Researcher: The target is glutathione disulfide reductase: MLWQVALAEGHALADTLYNNLPRTADHTNVPSAVFTSPPVSCVGYTETQARQVYGEIDVYVSKFTPLRHTLSKRDEKTFMKLIVDRKTDRVVGAHMVGADAPEIIQGVAIAVKCGATKKQFDSTVGIHPSAAEEFVTMRTKRE

The starting minibinder is: MSKAERIAAVEEMFAYYDRKLTYLAEALERIGSRGSLRLARRLYRIITLVEVAAYEAIERIRAQ

A model of the two together, with the target as the first chain:
């Protein structure tokens, strides 16, 4: 089960680094198996950071199979997350796992740095077909 | 355990790792060496992978 493996690796890495921070500043001591995952890119804050800075946040998530993978018969999923400051509606974090994550997040990063709101994301016409259009159509809040 | 309780447990486990790995990544960023910054970026990626795993676990619980 992927989440059990990821949680175990994340927990072990956190404990190792937390207890040995001065000794693990050199990246050669980081378990390499955790870092051979599909492309992951992000901009802005983690949920912990966003809650510390802004207080109340909304988190939007989506997992789907991009059309390209459907046509290639690959069964890999794409995951996207937006973190939104509830008071101002500003998108303060965007996170992605999947093919093209660096390219897609690079574009989203400009919008985030400019202070774009979730409403502005939602009002942007998606480019069909693309995996990236999901970032402007996310409707499912995580509770 | 009910479905709701199992989902809440998964969500609490993710919140725990999000917090712990964020704090570690921030500590590495304060050190600021090239190696420490590279490791911090890896930790941010791990948080997202753990979330995908948690999301999939919740999907399975809901389908039962």
């Amino acid at each position: 089960m992927l989440w059990q493996v990821a949680l175990a690796e994340g927990h072990a890495l956190a404990d190792t680094l937390y207890n040995n921070l001065p000794r693990t500043a050199d990246h050669t001591n980081v378990p390499s198996a955790v870092f051979t995952s599909p492309p992951v890119s992000c901009v802005g804050y983690t949920e912990t950071q966003a809650r510390q800075v802004y207080g109340e946040i909304d988190v939007y998530v989506s997992k789907f199979t991009p059309l390209r993978h459907t046509l290639s018969k690959r069964d890999e999923k794409t995951f996207m997350k937006l973190i939104v400051d509830r008071k101002t509606d500003r998108v303060v974090g965007a996170h992605m796992v999947g093919a093209d994550a660096p390219e897609i997040i690079q574009g989203v990063a400009i919008a985030v740095k400019c202070g774009a709101t979730k409403k502005q994301f939602d009002s942007t016409v998606g480019i069909h077909p693309s995996a990236a259009e999901e970032f402007v159509t996310m409707r499912t809040k995580r509770e | 355990m009910s479905k709701a309780e199992r989902i809440a447990a998964v969500e609490e486990m993710f919140a725990y790792y999000d917090r712990k790995l964020t704090y570690l990544a921030e500590a590495l960023e304060r050190i600021g060496s090239r190696g420490s910054l590279r490791l911090a970026r890896r930790l941010y990626r791990i948080i997202t992978l753990v979330e995908v795993a948690a999301y999939e676990a919740i999907e399975r619980i809901r389908a039962q």

Modeller: Every structure and change in binding discussed here is a prediction, not a measurement.

Researcher: Does L24K+E26F bring about stronger binding than the starting design?

Modeller: No, predicted binding weakens sharply. On binder helix 1, Leu24 has no steady target contact, while Glu26 hydrogen-bonds to target Gln49. Phenylalanine cannot make that bond, but the variant has no reliable pose, and either swap could be responsible.

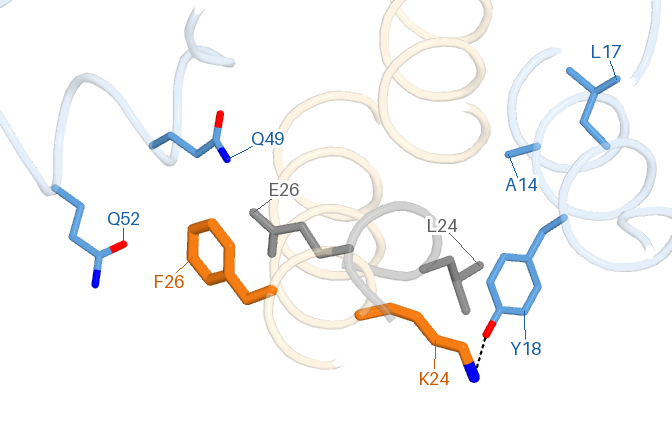
L24K+E26F near target Leu17, Tyr18 and Gln49, with old side chains gray, new ones orange and target residues blue. In every panel, a dashed line is a polar contact in that particular model; the discussion ignores those that don't recur across predictions.

Researcher: How does F14R fare against the starting design?

Modeller: It is predicted to fare far better. Phe14 on binder helix 1 only grazes target Glu47, Lys81 and Arg142. Arginine forms a salt bridge with Glu47 and rests against Arg142, which apparently outweighs the nearby positive charges of Lys81 and Arg142. This becomes the best design so far.

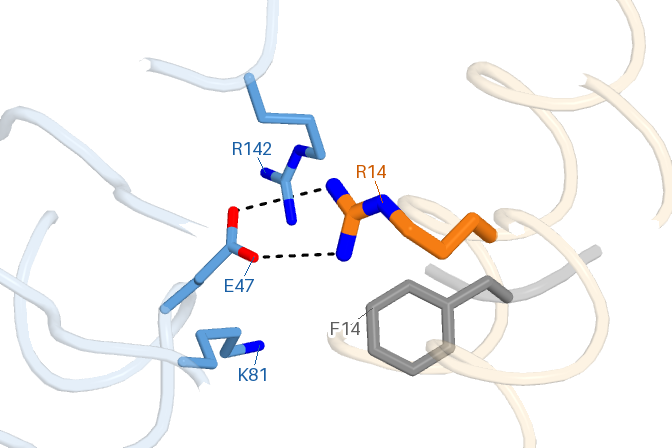
F14R beside target Glu47, Lys81 and Arg142.

Researcher: Would adding T22N be a step backward?

Modeller: Yes, modelled binding worsens greatly. Thr22 on binder helix 1 hydrogen-bonds to target Thr46 and fits against Thr48 and Gln49. Asparagine is also polar, yet gives no dependable pose, suggesting that threonine's compact, branched shape matters.

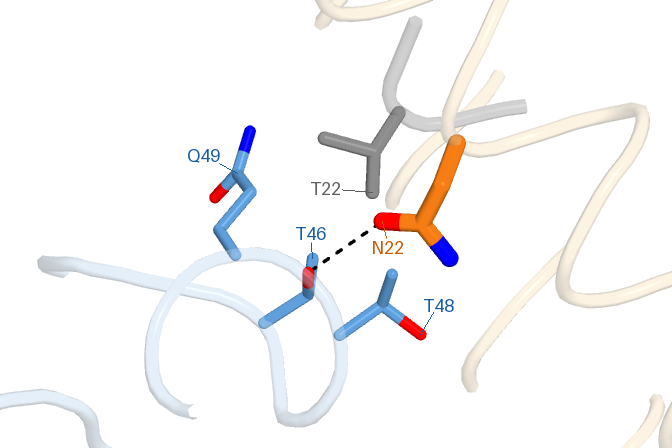
T22N beside target Thr46, Thr48 and Gln49.

Researcher: Describe the binding consequence of R38H+Y44H.

Modeller: Decline, predicted to be large. On binder helix 2, Arg38 has no lasting target contact, while Tyr44 lies against target Thr46 and hydrogen-bonds to Gln49. The shorter histidine may not reach that partner, but the pose is uncertain and neither swap is isolated.

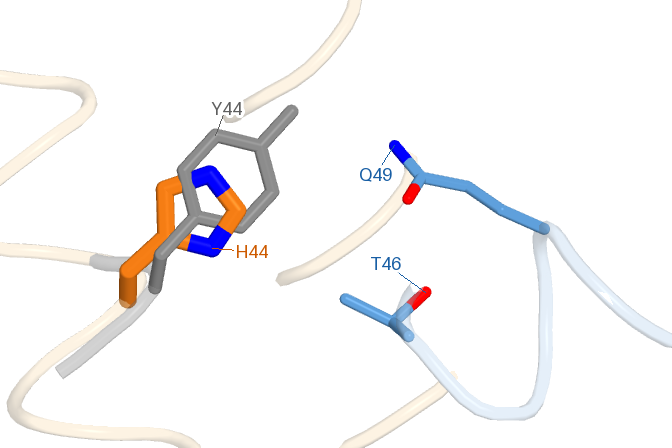
Y44H laid onto the earlier design's pose, beside target Thr46 and Gln49.

Researcher: Can I order L28I without worrying about losing binding?

Modeller: No, binding is expected to drop. Neither side chain at this helix 1 position touches the target steadily. The pose shifts and binder Thr48 loses its packing against target Val97, so the effect may be indirect.

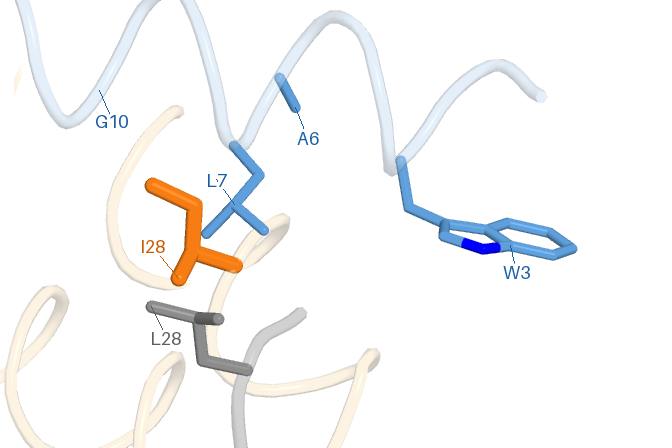
L28I with target Trp3, Ala6, Leu7 and Gly10.

Researcher: Does L21Y+E51R bind more strongly than the best design so far?

Modeller: No, computed binding is much weaker, with no trustworthy pose. Binder Leu21 on helix 1 has no steady target contact, but Glu51 on helix 2 forms salt bridges with target Lys81 and Arg142. Reversing its charge probably brings repulsion, although the bulkier tyrosine could also contribute.

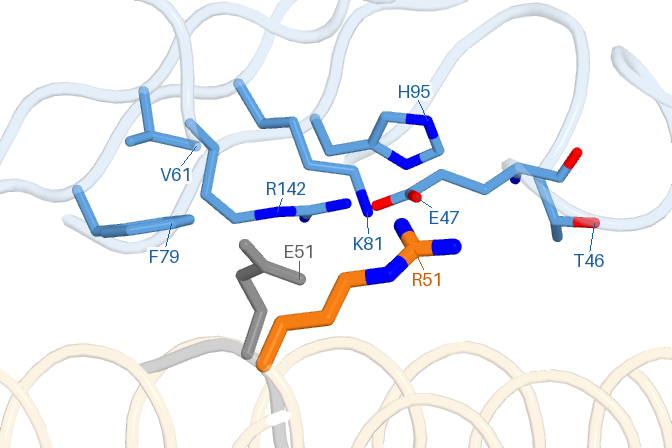
E51R laid onto the earlier design's pose, near target Phe79, Lys81 and Arg142.

Researcher: How does L43R fare against the best design so far?

Modeller: It fares far worse in the prediction. Leu43 on binder helix 2 touches target Leu13 and Leu17 in the starting design, though not steadily once Arg14 is present. A charge may be unwelcome near that hydrophobic surface, but without a reliable pose the contacts cannot settle it.

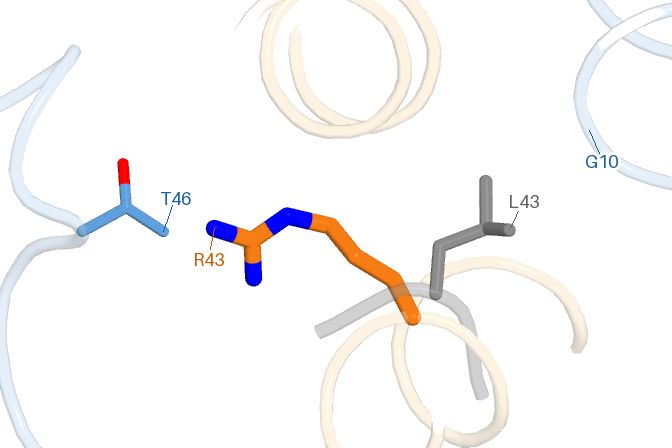
L43R laid onto the earlier design's pose, with target Gly10 and Thr46.

Researcher: Would E11R+L24I be a step backward?

Modeller: No, the prediction is more like standing still. On helix 1, binder position 11 trades a salt bridge with target Arg142 for one with Glu143, and Ile24 gains packing against target Ala14. The pose shifts and binder Arg14 loses its bridge to target Glu47, so gains and losses may cancel. Neither swap is kept.

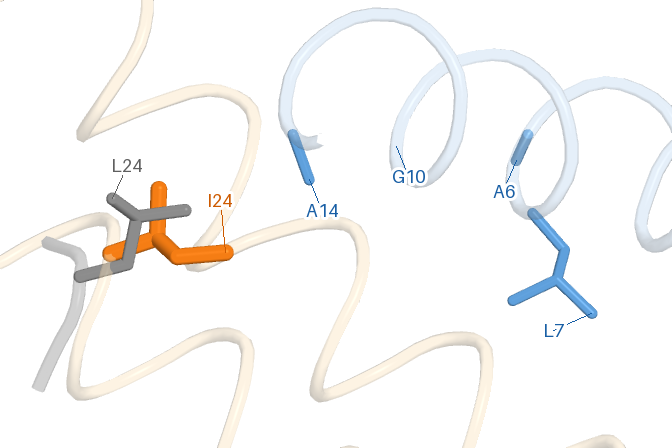
L24I with target Leu7, Gly10 and Ala14.

Researcher: What is the consequence of R14Q+V52A?

Modeller: Decline, and a steep one as modelled. Neutral Gln14 gives up the salt bridge to target Glu47, while Ala52 on helix 2 still touches target Phe79 and Val97, as valine does. The binder shifts, and its Asp18 and Arg19 lose their hydrogen bonds to target Thr48. Lost charge and lost bulk could both contribute.

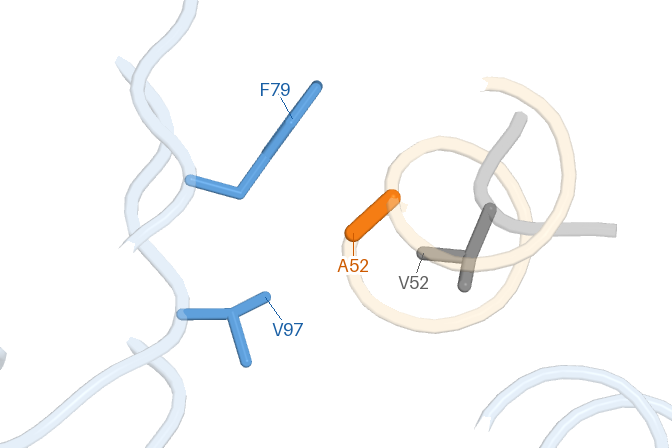
V52A beside target Phe79 and Val97.

Researcher: Can I order T22L+Y23T without risking binding?

Modeller: No, expect a large drop. Binder Leu22 still lies against target Thr48 and Gln49 but lacks the hydroxyl that bonds to Thr46. Shortening its helix 1 neighbour Tyr23 removes packing against target Thr48 and a hydrogen bond to Gln52. In the shifted pose, binder Arg14 also loses its salt bridge.

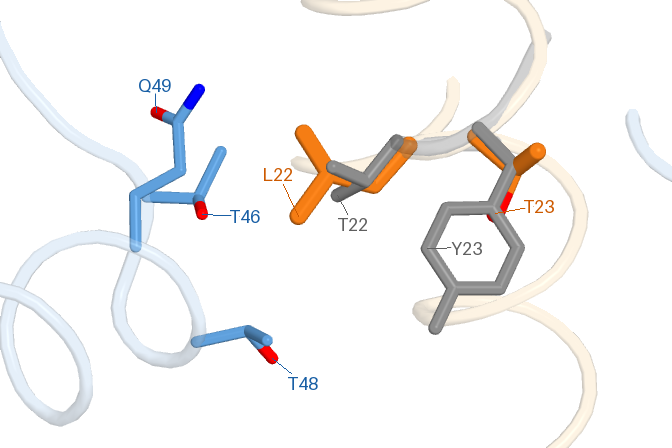
T22L+Y23T near target Thr46, Thr48 and Gln49, with the old binder laid onto the new pose.

Researcher: Does L24A+I31V bring about stronger binding?

Modeller: No, predicted binding roughly matches the best design so far. Neither original helix 1 residue contacts the target steadily, nor does Val31, and Ala24 only brushes target Tyr18. That may explain why smaller side chains are tolerated despite a shift in pose. The swaps are not carried forward.

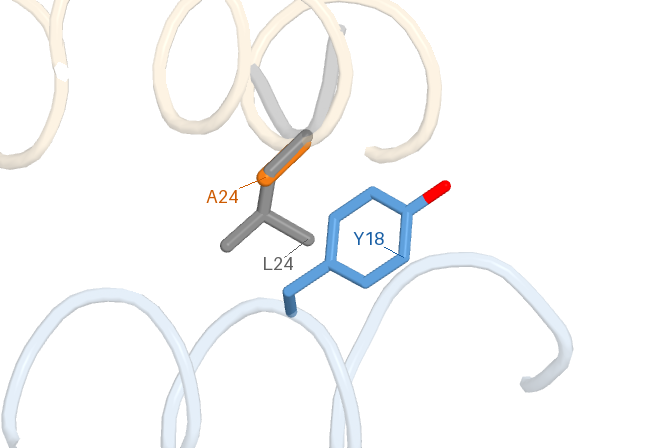
L24A near target Tyr18, with the old binder laid onto the new pose.

Researcher: Briefly, how does E56L fare?

Modeller: It is predicted to fare far worse. Glu56 on binder helix 2 both lies against target Lys63 and forms a salt bridge with it. Leucine keeps only the packing, and the pose moves, suggesting that the charge is what counts.

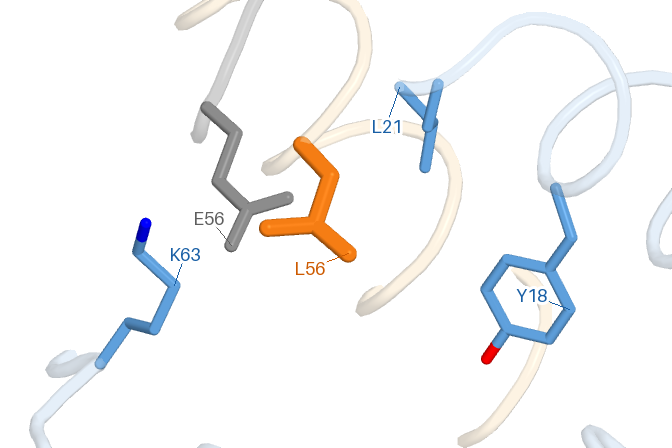
E56L with target Tyr18, Leu21 and Lys63.

Researcher: Would E26Y be a step backward?

Modeller: Yes, computed binding worsens. Binder Tyr26 replaces the hydrogen bond to target Gln49 with packing, and bonds to Gln52 instead. The shifted pose adds contacts elsewhere but separates binder Ile46 from target Ala14. The new contacts apparently do not repay those lost.

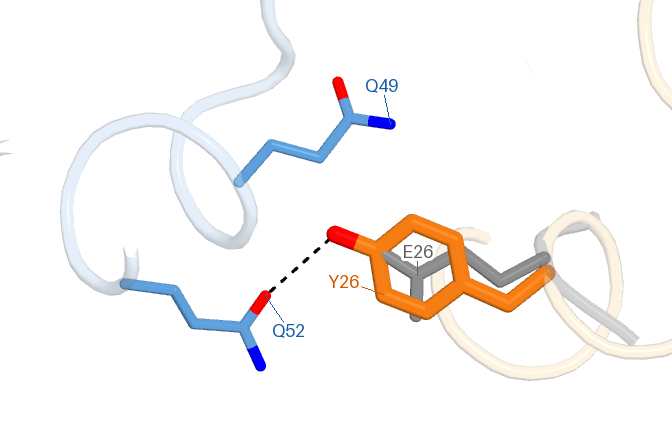
E26Y beside target Gln49 and Gln52, with the old binder laid onto the new pose.

Researcher: Give me a verdict on the effect of D18K+R45A.

Modeller: Decline, predicted to be severe. Asp18 on binder helix 1 hydrogen-bonds to both the backbone and side chain of target Thr48, and Arg45 on helix 2 leans against target Val40. Lysine cannot accept such bonds and alanine has little reach, so either could explain why no credible pose emerges.

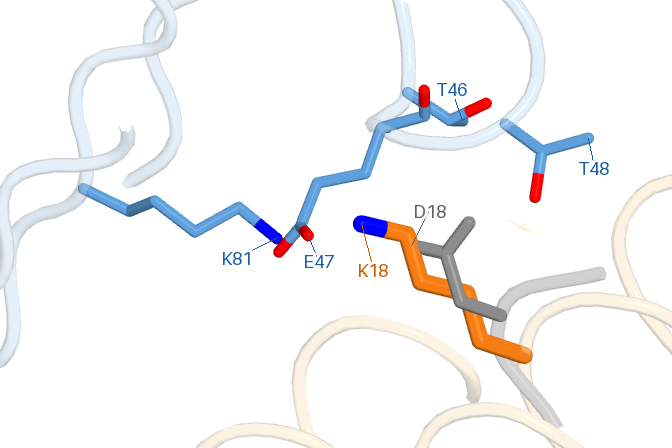
D18K laid onto the earlier design's pose, near target Glu47, Thr48 and Lys81.

Researcher: Can I order T22H without losing binding?

Modeller: No, binding is expected to fall sharply. Binder His22 keeps threonine's hydrogen bond to target Thr46 and its packing against Thr48 and Gln49. However, the binder moves and its Arg14 loses the bridge to target Glu47. The larger ring may fit only by displacing the helix.

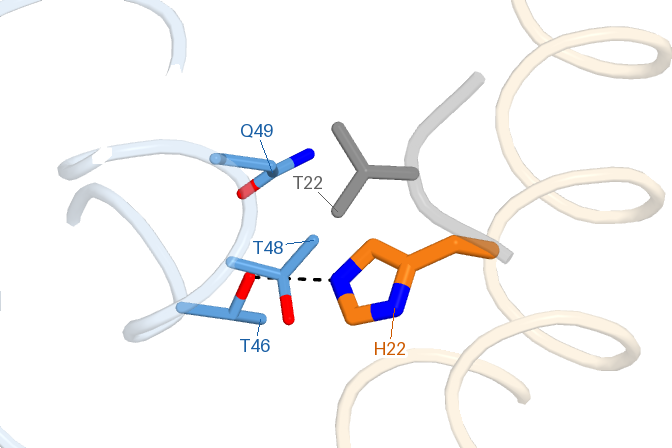
T22H beside target Thr46, Thr48 and Gln49.

Researcher: Does D18F strengthen binding?

Modeller: No, modelled binding weakens greatly, leaving no reliable pose. Phenylalanine removes a negative charge near target Glu47, but adds bulk and cannot make aspartate's hydrogen bonds to target Thr48. Those bonds seem worth more than any relief from repulsion.

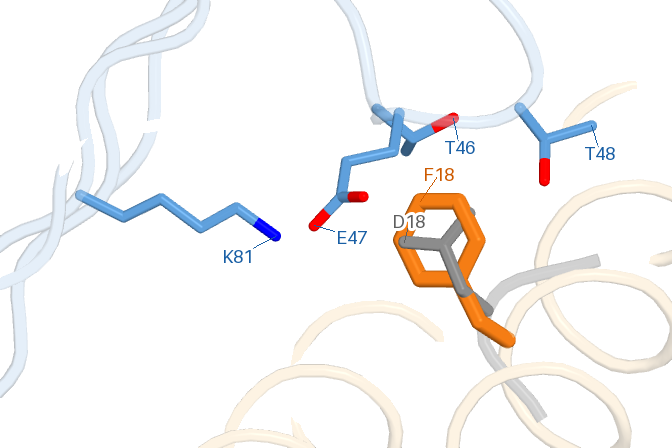
D18F laid onto the earlier design's pose, near target Thr46, Glu47 and Thr48.

Researcher: How does I47L fare against the best design so far?

Modeller: It fares worse in the prediction. Ile47 on binder helix 2 hardly reaches target Thr46, whereas leucine packs against it. The pose shifts and binder Ile46 loses target Ala14, but that also happens in variants that hold steady, so the contacts leave this decline unexplained.

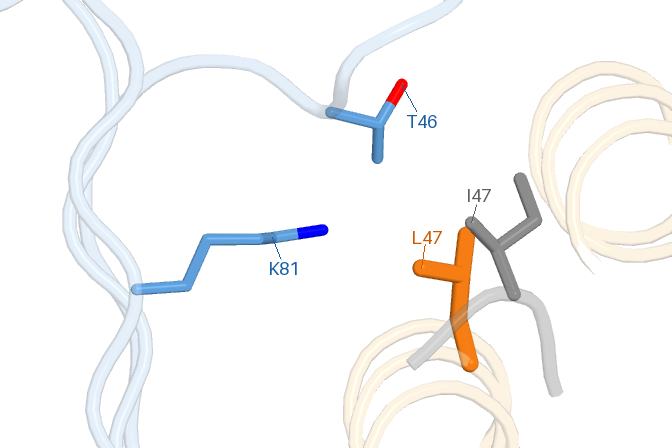
I47L near target Thr46 and Lys81.

Researcher: Would E51S+V52Y be a step backward?

Modeller: No, it is a predicted step forward. On binder helix 2, Ser51 gives up salt bridges to target Lys81 and Arg142, but hydrogen-bonds to Lys81 and removes a negative charge near Glu47. Binder Tyr52 keeps valine's contacts with target Phe79 and Val97 and also reaches Lys63. As the pose shifts, binder Thr48 leaves target Val97 and gains a hydrogen bond to His95. Less repulsion and broader packing may both help, and the pair is carried forward.

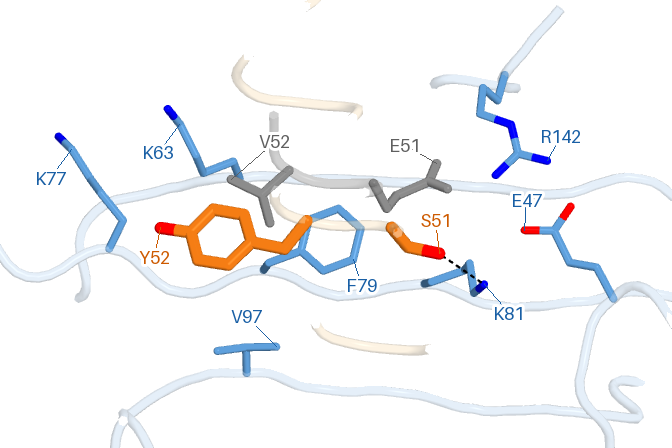
E51S+V52Y among target Glu47, Lys63, Phe79, Lys81 and Val97.

Researcher: What does adding E11F+E56M do to binding?

Modeller: Decline, computed to be large. Binder Glu11 on helix 1 pairs with target Arg142, and Glu56 on helix 2 with target Lys63. Neither nonpolar replacement can form a salt bridge, which plausibly explains the lack of a dependable pose.

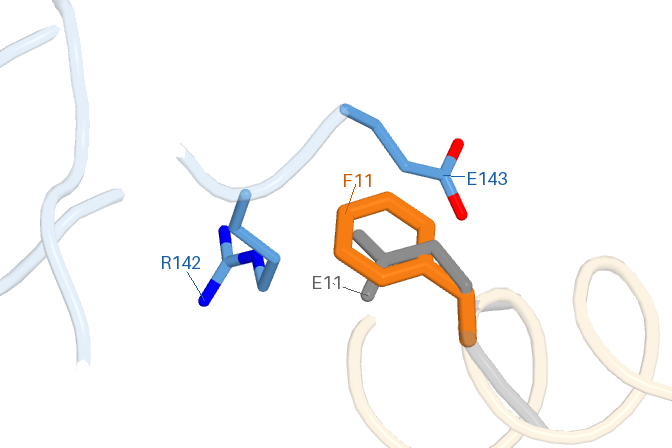
E11F laid onto the earlier design's pose, beside target Arg142 and Glu143.

Researcher: Which design is best overall?

Modeller: The one carrying F14R+E51S+V52Y, predicted to bind far better than the start: MSKAERIAAVEEMRAYYDRKLTYLAEALERIGSRGSLRLARRLYRIITLVSYAAYEAIERIRAQ

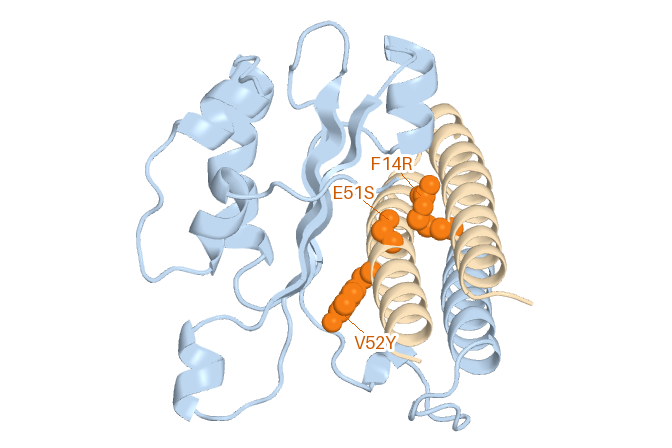
The final complex, with the target pale blue, the binder pale orange and the F14R+E51S+V52Y side chains as orange spheres.

Researcher: What does this target want from a binder?

Modeller: The predictions favor closely fitting polar partners for the target's Thr46 to Gln52 stretch. On the binder, that means Arg14 for a salt bridge, compact Asp18 and Thr22 for hydrogen bonds, and Tyr23, Glu26 and Tyr44 to reach the glutamines.

Along binder helix 2, they favor small, polar Ser51 together with aromatic Tyr52. With Leu49 and Tyr55, these cover target Val40, Val61, Phe79 and Val97. Acidic binder residues meet the surrounding positive charges: Glu56 and Glu59 pair with target Lys63, and Glu11 with target Arg142.

The predictions argue against enlarging binder Thr22, making Asp18 or Glu56 hydrophobic, or putting arginine at position 43. Binder positions 24 and 31 tolerate smaller nonpolar side chains, but even conservative swaps at Leu28 and Ile47 cost predicted binding.